A tyrosine sitting among the prolines of a long loop is the most distinctive residue of this site, and it offers a binder both an aromatic ring and exposed backbone. Alongside it lies a sheet with hydrophobic and polar patches. The target was an anti-sigma factor from the bacterial candidate phyla, and the binder a three-helix minibinder of 63 residues. All structures and effects on binding described here came from computational prediction, not from laboratory tests.

Target sequence: MKKSSILLLAFLLVLTACGDQRSEREENMNTEKIQYPMPQGGKVEYEGHGNEDWFAYGAMTGVGDANANGVTQAHQFDDGRYLHTISLNIEPAPDGYFYEGWLVKGPSVISTGHLTNPFADVRHNLRFESDTDYTGYLTVVVTLEPDDGNPAPADHVAEGKLKVTKR

Starting binder: NIQKELFNQFMDIMQEIADPAELLKALKEFKKQQEPYFDDDFQEVFNEVLKPLSKFIERRRAQ

Predicted structure:
Amino acid sequence: MKKSSILLLAFLLVLTACGDQRSEREENMNTEKIQYPMPQGGKVEYEGHGNEDWFAYGAMTGVGDANANGVTQAHQFDDGRYLHTISLNIEPAPDGYFYEGWLVKGPSVISTGHLTNPFADVRHNLRFESDTDYTGYLTVVVTLEPDDGNPAPADHVAEGKLKVTKR
Amino acid sequence: NIQKELFNQFMDIMQEIADPAELLKALKEFKKQQEPYFDDDFQEVFNEVLKPLSKFIERRRAQ
Repeated sequence: MKKSSILLLAFLLVLTACGDQRSEREENMNTEKIQYPMPQGGKVEYEGHGNEDWFAYGAMTGVGDANANGVTQAHQFDDGRYLHTISLNIEPAPDGYFYEGWLVKGPSVISTGHLTNPFADVRHNLRFESDTDYTGYLTVVVTLEPDDGNPAPADHVAEGKLKVTKR
Repeated sequence: NIQKELFNQFMDIMQEIADPAELLKALKEFKKQQEPYFDDDFQEVFNEVLKPLSKFIERRRAQ
């Protein structure tokens, strides 16, 4: 037999090992480990907006005895739009109550709307957009509100400070 | 912008994991992989989120 026949046989054995590799991969897929991509330093795009002129972010922490944690951010775009978000982990509001977000600058307090609870667990979200420049509002507040039509802010359950980033 | 990319990854973790112990584990792994890219402000914000979760877990280990 020529040496070429032996080489072909070894090549077939390698191809058979691909099947075994597939079985080993499936068994190892029971262990999940998230890999985070290396930051590249490029622009981060936000759908439906122009270039970002201003960015701030911060932690949300529970106040008093409230058990809450999360993150918040805000953006000002060159199209004149302001965008603000909260991601907050807190126990779902009791029946008859809801969580409300606020932006604060000294005595000025602006409602940013109700937080949503899309998974019926601790995770709550808020997204607020406006044509008003709220970049001076660096204090973020979440309150627990009774669903009674009263617009005044109630008890604070979480607070945060937006840190403006360098450009 | 590096800090914005990091914040987006951080926010995704916060939004995907409800359980405090699982969240702490994921945030520690994020820190292990990405800490060389944190600036001082990001580190401070990250610690403000992590500290309550870490303290809870540390107290349980001490029992």

That tyrosine, target Y36, lay against binder I13, F30, Q33 and Q34. The binder's first helix ran from the loop across the sheet, and its third helix met target Y57, A59 and K163. Each candidate carried one mutation of the working design, meaning the best binder up to that point.

## Candidate 1: position 18

The predicted outcome of A to E at position 18 was a large loss of binding. The alanine, in the loop after the first helix, had nestled against target D121 and R123. Glutamate lay against target F119 instead, and the nearby binder backbone hydrogen-bonded to R123, while binder Q9, F10 and M11 lost contacts. Accommodating a larger, acidic residue probably unseated the helix. The mutation was dropped.

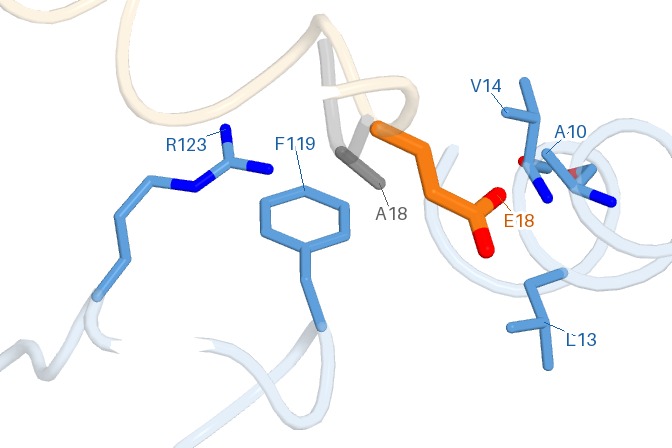
A to E at position 18 near target F119 and R123, with the old binder laid onto the new pose, the old side chain gray, the new one orange and target residues blue. In every panel, a dashed line is a polar contact in that particular model; a bond that most other predictions lack is treated as absent in the text.

## Candidate 2: position 18

With A to D at position 18, the computed affinity declined steeply. Aspartate kept the alanine's neighbours but brought its negative charge close to target D121, and binder Q9, M11 and M14 lost contacts. The failure of both acids suggested that this spot suits a small, uncharged residue, and alanine stayed.

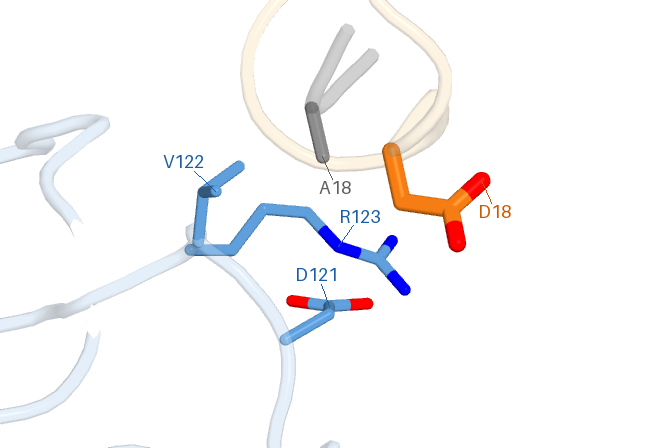
A to D at position 18 beside target D121, V122 and R123.

## Candidate 3: position 34

When it came to Q to N at position 34, predicted binding stayed about where it was. This second-helix glutamine had touched target Y36 and hydrogen-bonded to the backbone of P37. The shorter amide bonded to the backbone of Y36 instead, and binder Q9 and E29 came against that tyrosine. The trade seemed even, and glutamine remained.

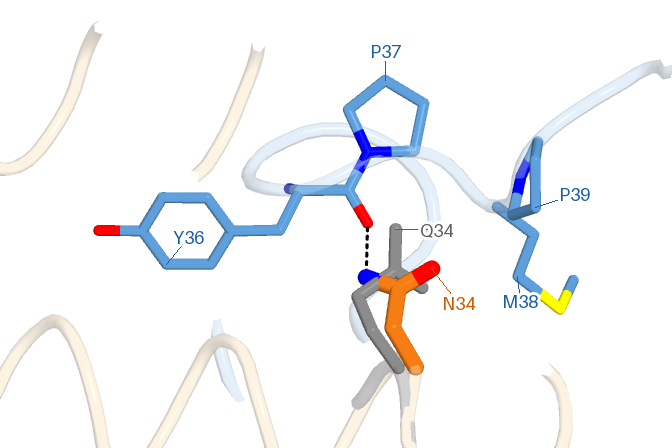
Q to N at position 34 along the target loop from Y36 to P39.

## Candidate 4: position 7

The candidate with F to Y at position 7 was predicted to underperform the working design. This first-helix ring rested on target F55, Y57, V71 and Q73. Tyrosine kept those neighbours and added a hydrogen bond to the backbone of target T72, while binder Q9 lost its packing against target P37. The new bond perhaps did not repay the cost of taking a hydroxyl out of water. Phenylalanine was retained.

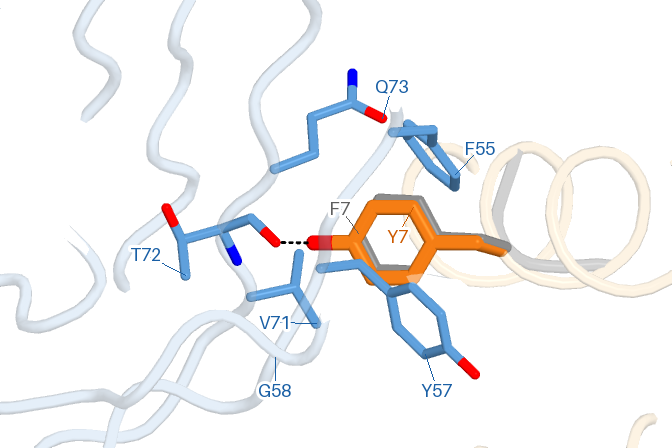
F to Y at position 7 among target F55, Y57, V71, T72 and Q73.

## Candidate 5: position 4

For K to E at position 4, the computed verdict was an improved binder. The lysine, early in the first helix, had lain against target V44 and F55 and formed a salt bridge with E52. Glutamate kept the hydrophobic contacts, paired with target R167 and hydrogen-bonded to target Y46. Binder N8 also bonded to Y46 and binder F7 reached target T72, though binder Q15 lost its bond to target S87.

The new polar network apparently outweighed having a like charge near target E52, a reminder to look at every charged neighbour before judging a reversal. This candidate became the working design.

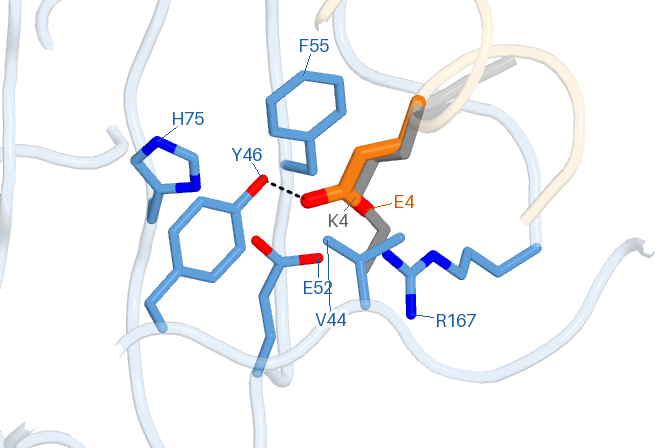
K to E at position 4 with target V44, Y46, E52, F55 and R167.

## Candidate 6: position 7

The mutation F to W at position 7 was roughly neutral for predicted affinity. The larger ring gave up packing against target T72 and Q73, but reached G58 and hydrogen-bonded to Q73. Binder Q15 regained target S87, and binder P52 met target T61. The sheet seemed to have room for extra bulk without rewarding it, so phenylalanine stayed.

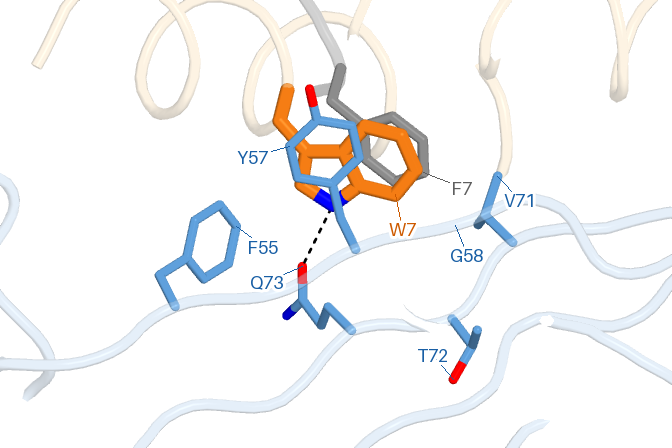
F to W at position 7 over target F55, Y57, G58, V71 and Q73.

## Candidate 7: position 17

The modelled outcome of I to Y at position 17 was no real change in binding. This loop isoleucine had only grazed target R123, and tyrosine merely brushed target I34, N89 and R123. Such glancing contacts probably buried too little surface to matter, and the mutation was not kept.

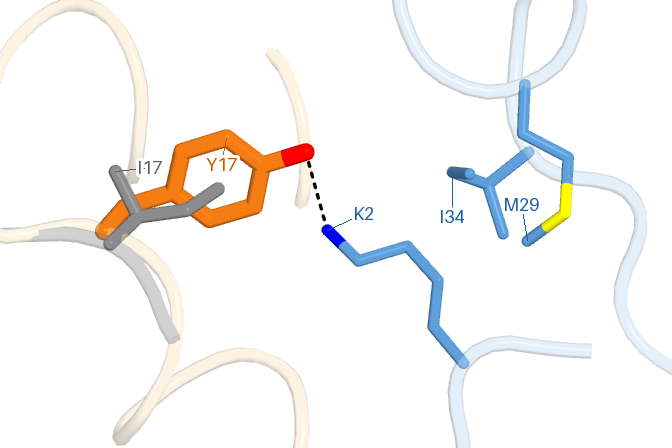
I to Y at position 17 with target K2, M29 and I34.

## Candidate 8: position 9

With Q to M at position 9, predicted affinity held steady. Methionine preserved this first-helix contact with target P37 but lacked glutamine's hydrogen bond to its backbone. A new bond from binder Q34 to the backbone of target Y36 may have compensated, or the lost bond may have been worth little. Glutamine remained.

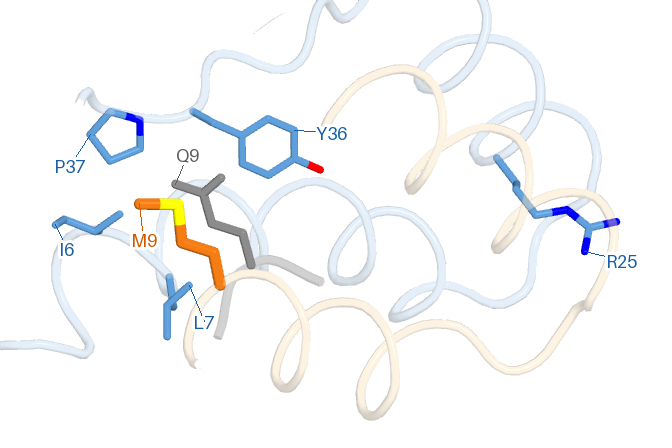
Q to M at position 9 near target R25, Y36 and P37.

## Candidate 9: position 2

As for I to L at position 2, computed binding was essentially unmoved. Both isomers rested against target P39 at the start of the first helix, which suggested that the proline needed a hydrophobic partner more than a particular branching. Isoleucine stayed.

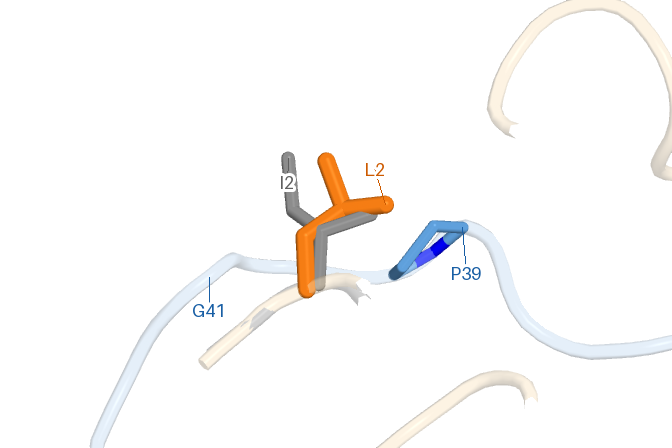
I to L at position 2 beside target P39 and G41, with the old binder laid onto the new pose.

## Candidate 10: position 9

The candidate with Q to A at position 9 paralleled the working design in predicted binding. Alanine lost both the packing and the hydrogen bond at target P37 and found no lasting partner, while binder M11 picked up target I86. Together with the methionine result, this implied that the glutamine contributed little. The working design was unchanged.

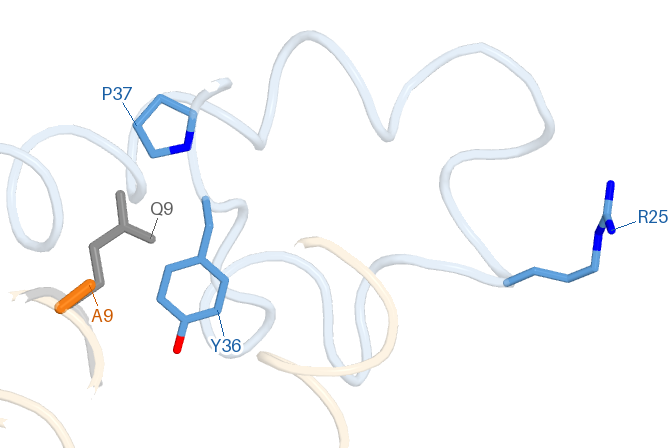
Q to A at position 9 with target R25, Y36 and P37.

## Candidate 11: position 12

For D to Q at position 12, the modelled verdict was an equivalent binder. Neither residue at this first-helix position engaged the target consistently, so removing the charge presumably had little to act on. Aspartate was kept.

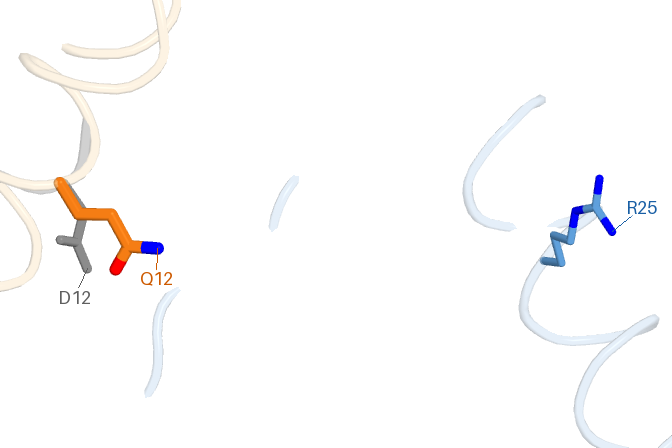
D to Q at position 12 with target R25.

## Candidate 12: position 29

The mutation E to D at position 29 left predicted affinity about the same. This second-helix glutamate had skimmed target I34 and Y36, and the shorter aspartate skimmed only Y36. There was probably little to lose at this fringe, and glutamate stayed.

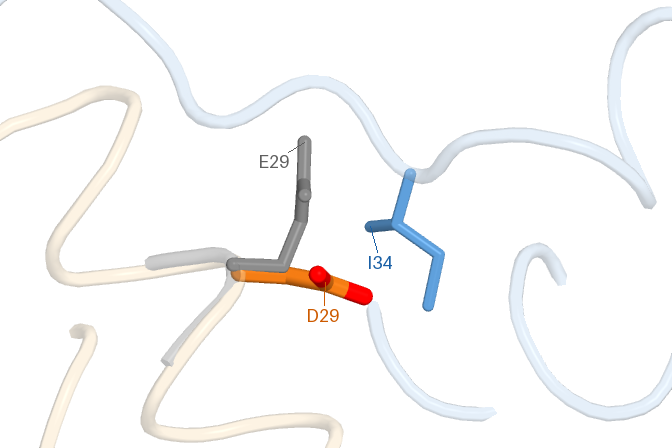
E to D at position 29 near target I34.

## Candidate 13: position 37

The computed outcome of Y to F at position 37 was no appreciable change in binding. Either ring, projecting from the second helix, lay against target M38 and P39. The aromatic surface thus appeared to do the work, with the hydroxyl dispensable. Tyrosine remained.

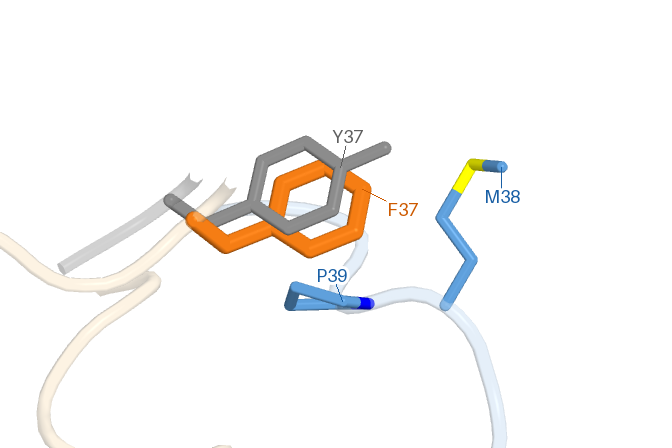
Y to F at position 37 against target M38 and P39.

## Candidate 14: position 14

With M to E at position 14, predicted affinity fell sharply. The first-helix methionine had covered target G70 and V71, a nonpolar patch with little to offer a carboxylate. Glutamate hydrogen-bonded to target S87 instead, and the pose shifted. The binder backbone at positions 14, 17 and 18 bonded to target R123, while binder F7 lost target T72 and binder M11 lost target V71 and Q73. New hydrogen bonds apparently could not replace close packing on the sheet, and the mutation was dropped.

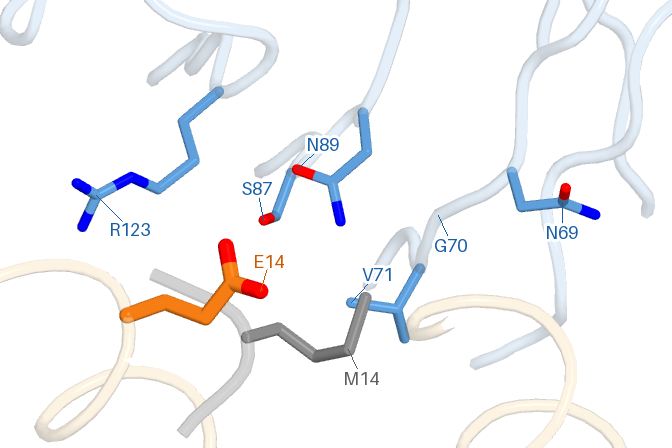
M to E at position 14 among target G70, V71, S87 and R123.

## Candidate 15: position 8

When it came to N to D at position 8, modelled binding stayed much as it was. The first-helix asparagine had hydrogen-bonded to target Y46, whereas aspartate held no stable contact. That bond therefore seemed a minor part of the network around binder E4. Asparagine stayed.

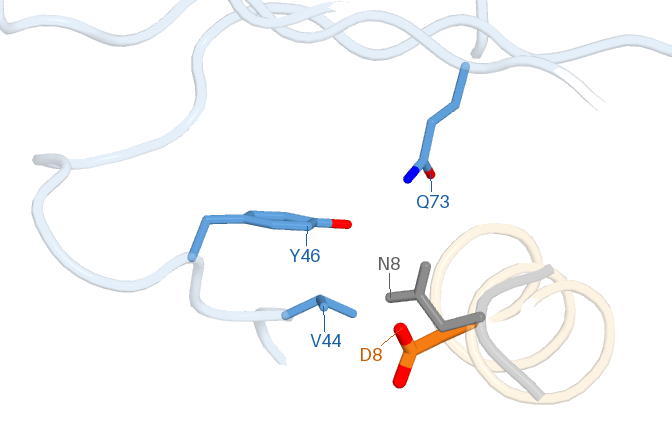
N to D at position 8 with target V44, Y46 and Q73.

## Candidate 16: position 18

The candidate with A to E at position 18, now alongside binder E4, was predicted to fall far short of the working design. Glutamate again traded packing on target D121 and R123 for F119, and the binder backbone bonded to R123. Binder F7, F10 and M11 lost sheet contacts, so the altered far end of the helix evidently offered no protection. Alanine was retained.

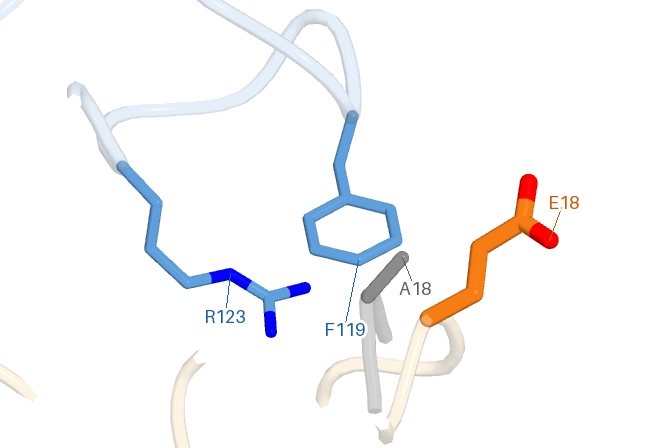
A to E at position 18 near target F119 and R123, with the old binder laid onto the new pose.

## Candidate 17: position 23

For L to Q at position 23, the predicted verdict was an improved binder. This second-helix leucine had made only faint contact with target N69 and N89. Glutamine hydrogen-bonded to N89, plausibly because an amide can pair with another amide as a hydrocarbon cannot.

Elsewhere, binder N8 bonded to target Q73, binder Q15 bonded to target S87, and binder P20 met target V122. Binder M14 and A18 gave up target G70 and R123, respectively, so part of the gain may have come from a wider resettling. The mutation joined E4 in the working design.

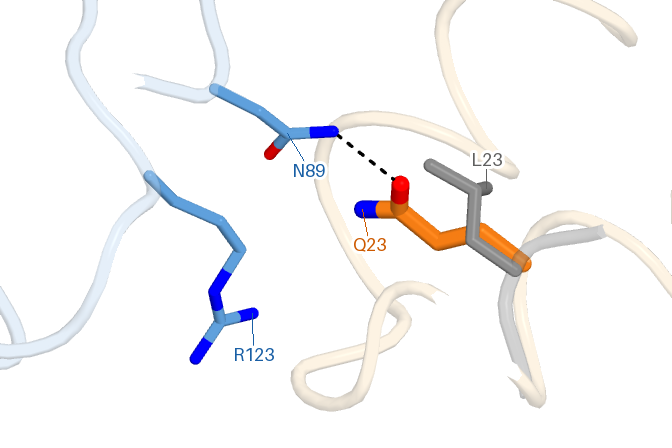
L to Q at position 23 with target N89 and R123, the old binder laid onto the new pose.

## Candidate 18: position 7

The mutation F to W at position 7, made on the updated working design, was again neutral for computed affinity. Tryptophan added contacts with target F55 and G58 and hydrogen-bonded to Q73 and the backbone of T72. Binder N8 lost its bond to target Q73, however, and the backbone of binder F42 lost its bond to target Y57. Gains and losses seemed to cancel, and phenylalanine stayed.

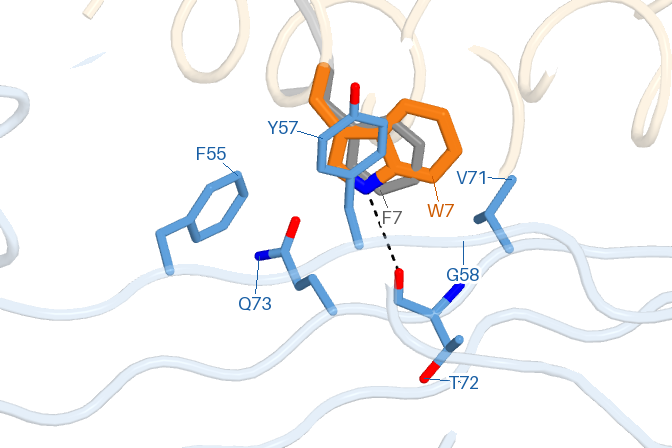
F to W at position 7 among target F55, Y57, G58, V71, T72 and Q73.

## Candidate 19: position 22

The predicted outcome of E to Q at position 22 was no real change in binding. This second-helix glutamate had no persistent partner on the target, while glutamine hydrogen-bonded to target T31. A peripheral bond competes with water, which may explain the lack of benefit. The mutation was not kept.

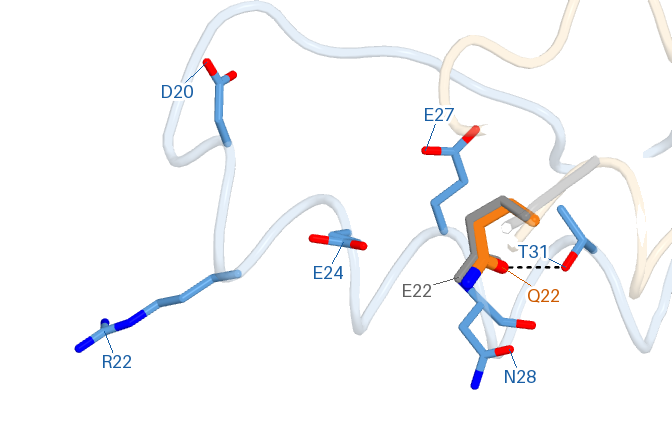
E to Q at position 22 with target E27, N28 and T31.

## The resulting design

The best design overall carried K to E at position 4 and L to Q at position 23. It was predicted to bind far better than the start, with a confidently modelled interface.

Final binder: NIQEELFNQFMDIMQEIADPAEQLKALKEFKKQQEPYFDDDFQEVFNEVLKPLSKFIERRRAQ

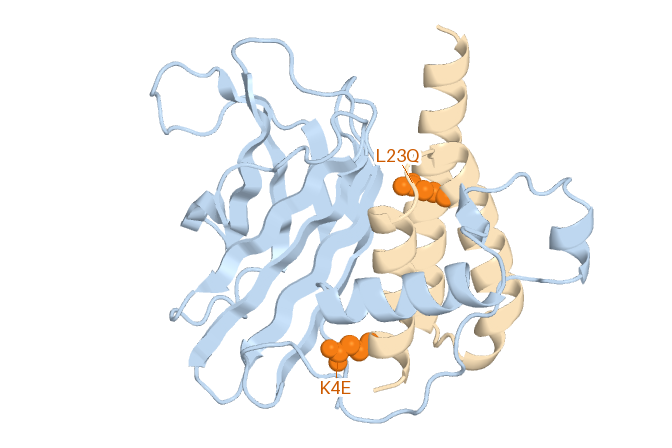
The whole final complex, with the target pale blue, the binder pale orange and the side chains that differ from the start as orange spheres.

## What this target wants

The predictions favored a first helix with a hydrophobic face, binder F7, F10, M11 and M14, seated around target V71. Position 7 accepted phenylalanine or tryptophan. Along the target loop, binder I13 and F30 covered Y36, while an aliphatic residue at position 2 and an aromatic one at position 37 met P39. The third helix added contacts through binder F42, V45 and F56, although no candidate tested them.

Around that core, the predictions favored well-matched polar residues: glutamate at position 4 for target Y46 and R167, and glutamine at position 23 for target N89. They were indifferent to the mutations tried at positions 8, 9, 12, 17, 22, 29 and 34. They disfavored tyrosine at position 7 and, most strongly, glutamate at position 14 or either acid at position 18, where methionine and alanine appeared to keep the first helix seated on the sheet.